The surface that this nanobody covered on its target, a DUF721 domain-containing protein from Actinomycetota, was mostly helical, with acidic side chains set among aliphatic and aromatic ones. All structures and effects described here are unverified predictions from a structural model.

Target sequence: MNANRGPQRIDASLEKLLGNLNAPSVDVLDVIFRAWGSIVGPDLAEHTRPGSIDGDLLTVTADDPTWAAEFRWLEKEVVARLAEATGSDRIHRLHVRVSRGS

Starting nanobody sequence: QVQLVESGGGSVQAGGSLRLSCAASGVTISDYLLGWFRQAPGKQREFVAAIDRSGDSTYYADSVKGRFTITRDNAKNTMYLQMDSLKPEDTAVYYCNAKLHRLGRPTEDYWGQGTQVTVSS

Co-folded model of the target and the binder:
């Protein structure tokens, strides 16, 4: 009756998600969105957010050009933290856009 | 102890020019992304211009493109904002900003006290 432990369902879902990163699903973006603060740190998380994934490219929106420039400065380190959070290194590139406000 | 001090603000008629300076002490600005922001009464602070650490990349708000020029002089530890063709809509307190982010370490994000720019019709 309890042959399957509770975390196995969560582990199986994450494993499928990571194995299908050739065409990232909504679940992969949801993982990144939920972990955004731990990936980029609290200061950048207040001024940036993940947008979309297209292949190996993650689009990020920043509040203004100074936050976008600092985000781009840190790209290599952010890509490494994305790999840790998702369990895959398929995201290799970031594209940072600036929102026009509110 | 880090200080950013703006100067060069004042009153000018529309169509006039002003040059703002931001002198830094306690840091070497060559390590920092530098920016100018402004805040008019009753409005949120808004981005005006930024210049990267190398000086090769500059960024401007659409409302100031072609009229404002940001520069940096690392030898004098100072950045500038040349403001030409000023409009009444440019009236605001202007703040300089210096940013240095390193993941996993405290963010360095310094602000000056502000300098008033008033453009009359």

Residues are numbered sequentially along each chain, without an antibody numbering scheme. At the outset, the binder's framework residues Phe37 and Phe47 lay against the target's Asp64 and Thr66. Its CDR1 and CDR2 loops covered the stretch from Pro65 to Trp73, and CDR3 reached across to Val40, Asp43 and Arg81. Each candidate was made from, and compared with, the best design so far, called the working design.

The first candidate had valine in place of Leu33 in CDR1 and serine in place of Arg53 in CDR2, and the predicted effect on binding was strongly negative. Leu33 had rested on the target's Thr66 and Ala69, while Arg53 had formed a salt bridge with Glu70 and lain against Trp73. Serine could not replace that charge pairing, but no reliable complex emerged to separate the two mutations.

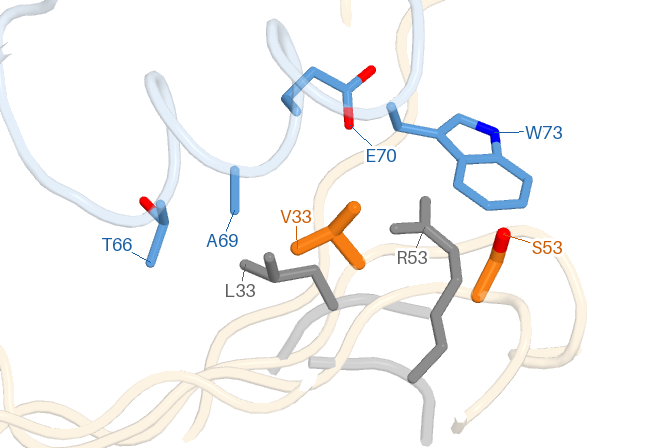
Valine in place of Leu33 and serine in place of Arg53, near Thr66, Ala69, Glu70 and Trp73, with old side chains gray, new ones orange and target residues blue. Here and below, any dashes link polar atoms that lie close in one sampled model; the text follows the consensus of the predictions, so the two can differ.

Valine in place of Leu100 with arginine in place of Gly104, both in CDR3, probably left the modelled binder holding less tightly. The original residues had only grazed the target's Glu70 and Arg81, respectively. A new positive charge near Arg81 might have been repelled, though the binding geometry was too uncertain to say.

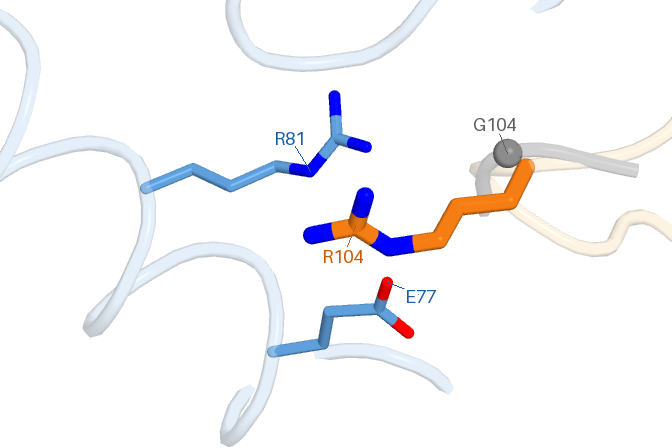
Arginine in place of Gly104, with the target's Glu77 and Arg81.

With isoleucine in place of Leu103 and serine in place of Thr107, both in CDR3, binding was expected to increase. Ile103 kept leucine's contacts with the target's Val40, Leu74, Glu77 and Arg81 but not Val78, and Ser107 preserved the hydrogen bond to Asp43. The binder's His101 lost its contact with Leu44 and its side-chain hydrogen bond to Glu70. These contacts did not explain the gain, but both mutations entered the working design.

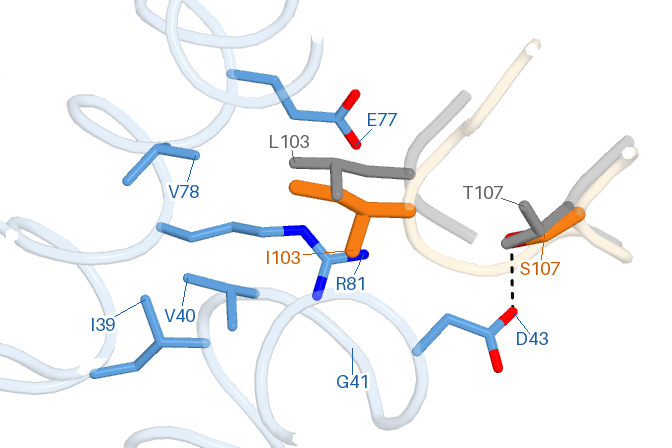
Isoleucine in place of Leu103 and serine in place of Thr107, near the target's Val40, Asp43, Glu77, Val78 and Arg81.

The computed effect of glycine in place of Leu33, together with asparagine in place of Ser107, was negative. Asn107 still hydrogen-bonded to the target's Asp43, but glycine gave up the packing on Thr66 and Ala69. New hydrogen bonds from the binder's Tyr59 to Arg72 and from His101 to Glu70 apparently did not compensate.

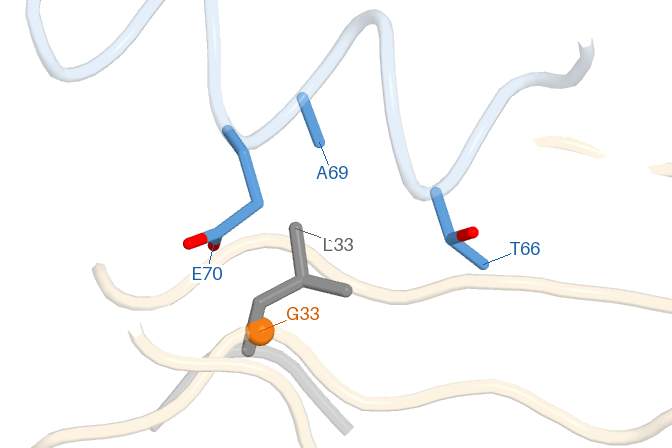
Glycine in place of Leu33, with the target's Thr66, Ala69 and Glu70.

Asparagine in place of Leu33 and methionine in place of Arg53 were predicted to leave the binder far more loosely held. No dependable arrangement was found. Methionine had length but no charge to offer the target's Glu70, a plausible cause, although the asparagine may also have contributed.

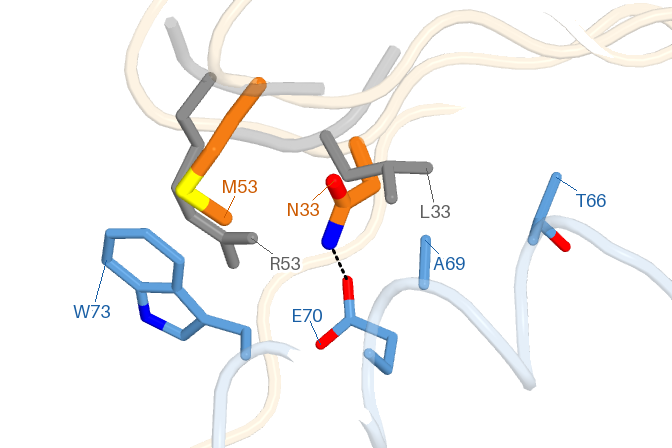
Asparagine in place of Leu33 and methionine in place of Arg53, near the target's Thr66, Ala69, Glu70 and Trp73.

Once lysine stood in place of His101 in CDR3, binding was expected to decrease. Lysine kept histidine's contact with the target's Trp67 and its backbone hydrogen bond to Glu70, and even formed a salt bridge with Asp43. The cost of stripping water from a charge beside the nonpolar Trp67 and Leu44 may have outweighed that pairing.

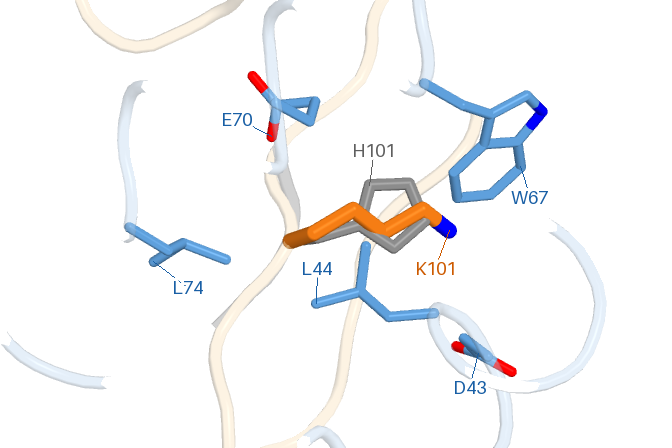
Lysine in place of His101, among the target's Asp43, Leu44, Trp67, Glu70 and Leu74.

Valine in place of Leu100, this time alone, had a negative predicted effect. Either residue merely brushed the target's Glu70, so direct contacts offered no explanation. A side chain branching closer to the backbone may have altered the shape of CDR3.

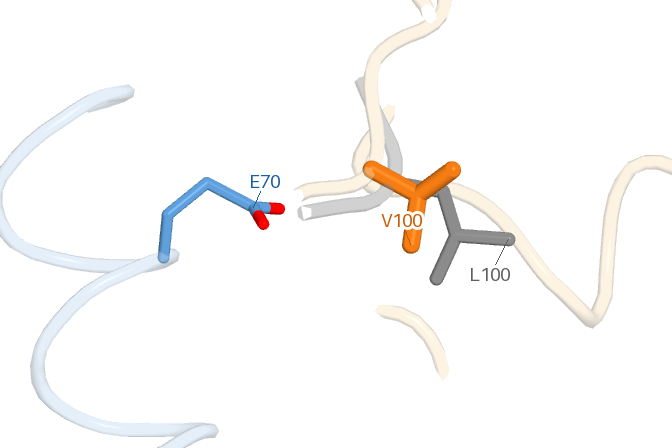
Valine in place of Leu100, beside the target's Glu70.

Asparagine in place of Lys99 in CDR3 probably loosened the modelled complex greatly, and no convincing binding mode remained. Lysine had stretched along the target's Thr66, Trp67 and Glu70. The shorter, neutral asparagine presumably offered neither that reach nor a charge to complement the acidic surroundings.

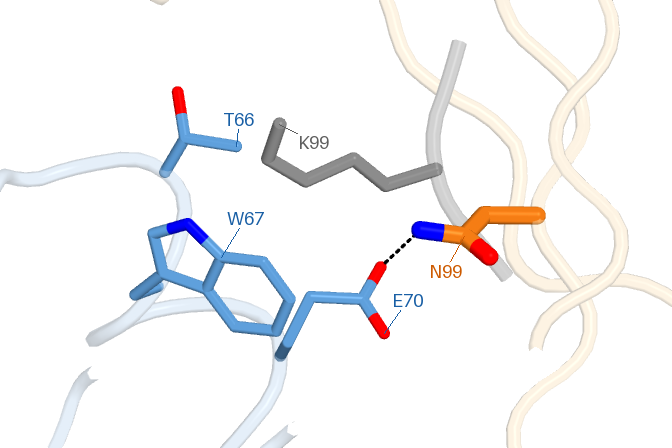
Asparagine in place of Lys99, with the target's Thr66, Trp67 and Glu70.

With tryptophan in place of Tyr59 in CDR2 and tyrosine in place of Asp109 in CDR3, binding was expected to fall. Trp59 covered the same target residues as before, Pro65 and Ala69, and Tyr109 settled against Trp67, which aspartate had scarcely reached. The added aromatic contact brought no net benefit, for reasons the contacts did not reveal.

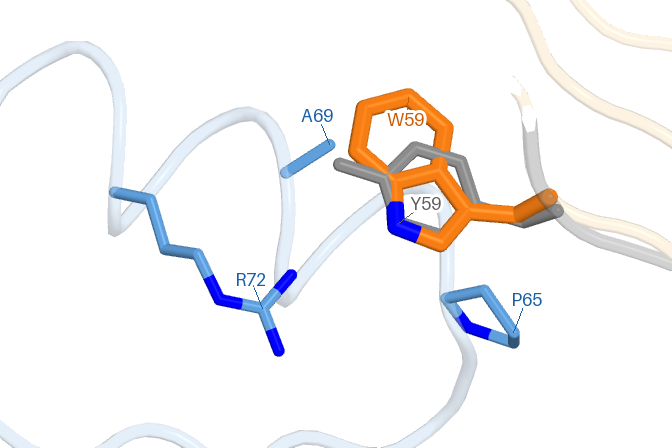
Tryptophan in place of Tyr59, near the target's Pro65, Ala69 and Arg72.

The computed effect of valine in place of Tyr59 and histidine in place of Ile103 was strongly negative, and the binder could not be placed with confidence. One mutation removed the ring lying on the target's Pro65, and the other put a polar ring where isoleucine had met Val40 and Leu74. Either could have been responsible.

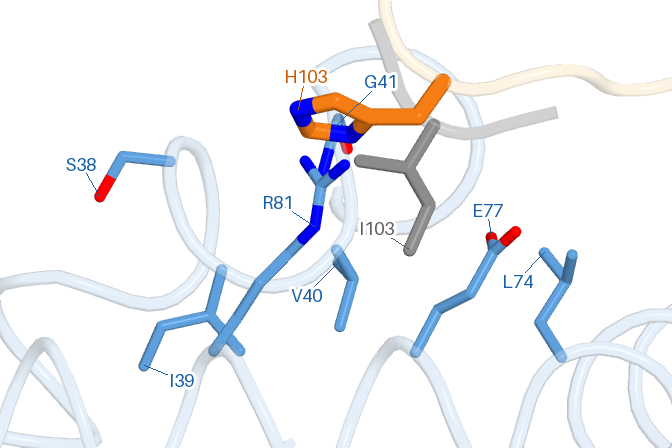
Histidine in place of Ile103, near the target's Val40, Leu74, Glu77 and Arg81.

Threonine in place of Leu33 was predicted to leave the binder holding much more tightly. It kept the contact with the target's Thr66 and traded that with Ala69 for packing and a hydrogen bond on Glu70, while the binder's Tyr59 also left Ala69. Threonine seemed to suit this partly polar spot by combining a small packing surface with a hydroxyl for the carboxylate. It joined the working design.

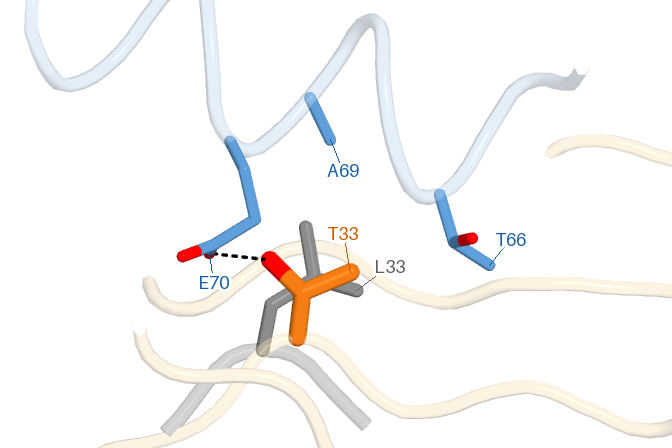
Threonine in place of Leu33, with the target's Thr66, Ala69 and Glu70.

When serine in place of Arg53 was considered alone, binding was expected to drop sharply. The salt bridge to the target's Glu70 disappeared, and serine hardly reached Trp73. This mutation might therefore have sufficed to account for the first candidate's result.

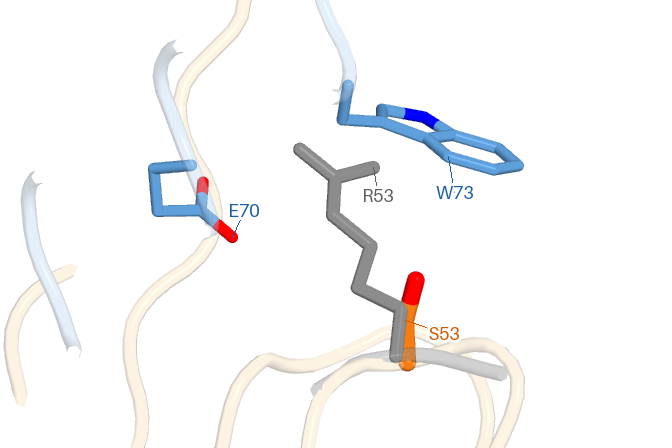
Serine in place of Arg53, with the target's Glu70 and Trp73.

Threonine in place of Arg53 and threonine in place of Ile103 had a strongly negative predicted effect, with no trustworthy complex. The pair removed both the charge facing the target's Glu70 and some of the nonpolar bulk facing Val40 and Leu74, so the loss could not be apportioned.

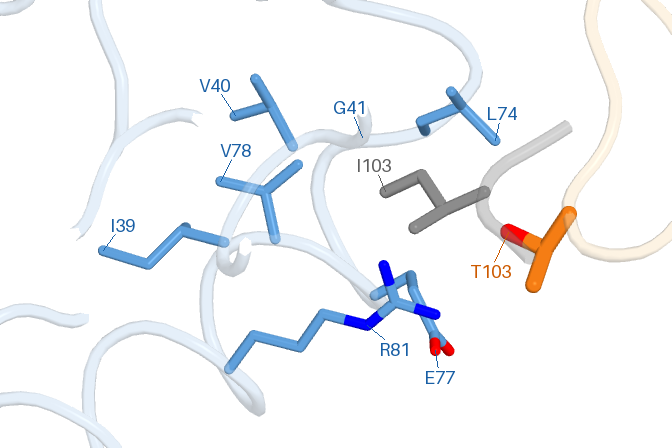
Threonine in place of Ile103, near the target's Val40, Leu74, Glu77 and Arg81.

Phenylalanine in place of Ala50 in CDR2, with aspartate in place of Arg53, probably left the modelled binder far weaker. Its position on the target became uncertain. Aspartate would have faced Glu70 with a like charge, and phenylalanine may have crowded the space near Thr66, which alanine had only skimmed.

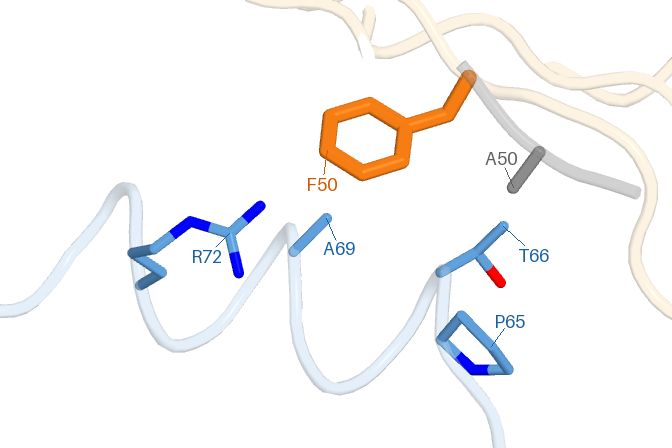
Phenylalanine in place of Ala50, near the target's Pro65, Thr66, Ala69 and Arg72.

With tryptophan in place of Arg53, binding was expected to decrease greatly. Tryptophan still packed against the target's Trp73, but the salt bridge to Glu70 was gone. Together with the serine result, this suggested that arginine's charge pairing mattered and that bulk could not replace it.

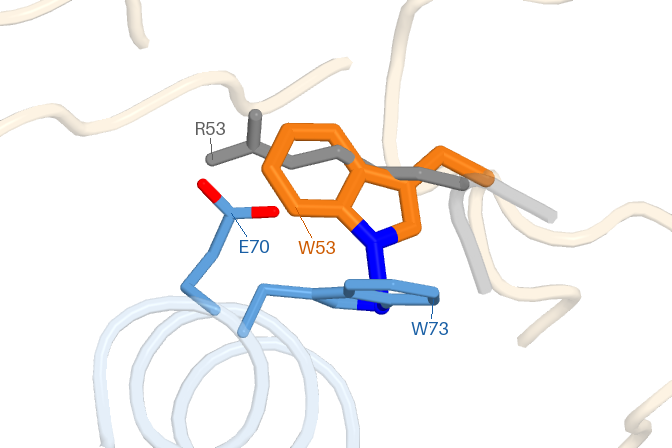
Tryptophan in place of Arg53, with the target's Glu70 and Trp73.

The computed effect of leucine in place of Ala50 and histidine in place of Tyr59 was negative. Leu50 gained packing on the target's Pro65, Thr66 and Ala69, and His59 stayed on Pro65. However, the binder's Lys99 drew away from Glu70, and Ser107 bonded to Asp43 through backbone instead of side chain, so the pair may have shifted the binder's seating.

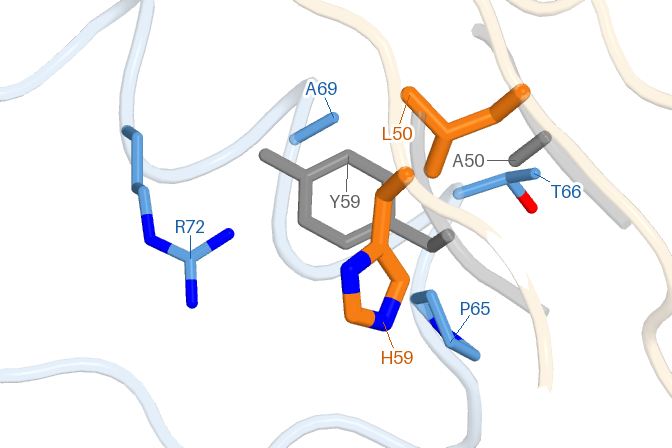
Leucine in place of Ala50 and histidine in place of Tyr59, near the target's Pro65, Thr66, Ala69 and Arg72.

Isoleucine in place of His101 and alanine in place of Arg105, both in CDR3, were predicted to leave the binder holding more tightly. Histidine had by then been resting on the target's Leu44. Isoleucine added Trp67, Glu70 and Leu74 while keeping the backbone hydrogen bond, and the binder's Ile103 now also reached Leu44. Position 105 made no lasting contact before or after. Better filling of a hydrophobic patch was the likely explanation, although neither mutation was tested alone. Both were kept.

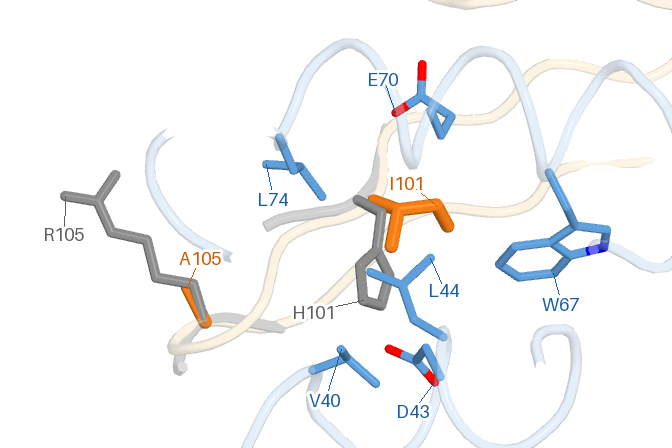
Isoleucine in place of His101 and alanine in place of Arg105, near the target's Val40, Leu44, Trp67, Glu70 and Leu74.

This candidate was the best overall, with a confidently modelled interface and predicted binding far above that of the start. It carried the new residues Thr33, Ile101, Ile103, Ala105 and Ser107.

Final nanobody sequence: QVQLVESGGGSVQAGGSLRLSCAASGVTISDYTLGWFRQAPGKQREFVAAIDRSGDSTYYADSVKGRFTITRDNAKNTMYLQMDSLKPEDTAVYYCNAKLIRIGAPSEDYWGQGTQVTVSS

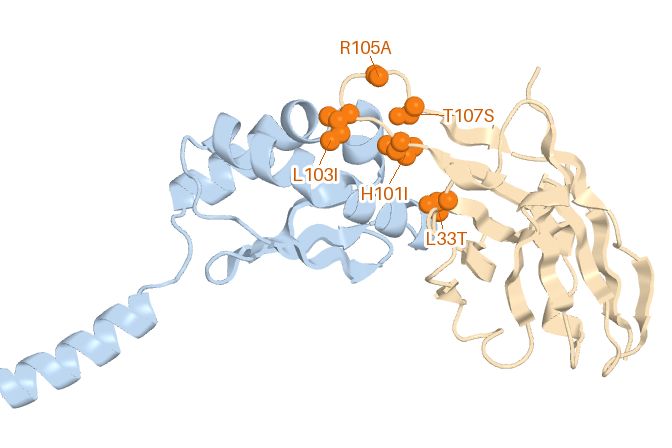
The final complex, with the target pale blue, the binder pale orange and the side chains that differ from the start as orange spheres.

For this target, the predictions favored a binder that engaged Glu70 in several ways: a salt bridge from Arg53, a hydrogen bond from the compact Thr33, and a backbone hydrogen bond from position 101. They favored branched aliphatic side chains at binder positions 101 and 103, over the target's Val40, Leu44, Trp67 and Leu74, and a long lysine at 99 along Thr66 and Trp67. A small hydrogen-bond donor at 107 met Asp43, while the binder's Phe37, Phe47 and Tyr59 covered the edge from Asp64 to Thr66.

The predictions most clearly disfavored replacing Arg53 or shortening Lys99 to asparagine, followed by lysine at 101 and valine at 100. Bulk at 50, polar residues at 103 and replacements for Tyr59 also fared poorly, though they appeared only in pairs of mutations. An added contact, even a salt bridge, was no guarantee of tighter predicted binding.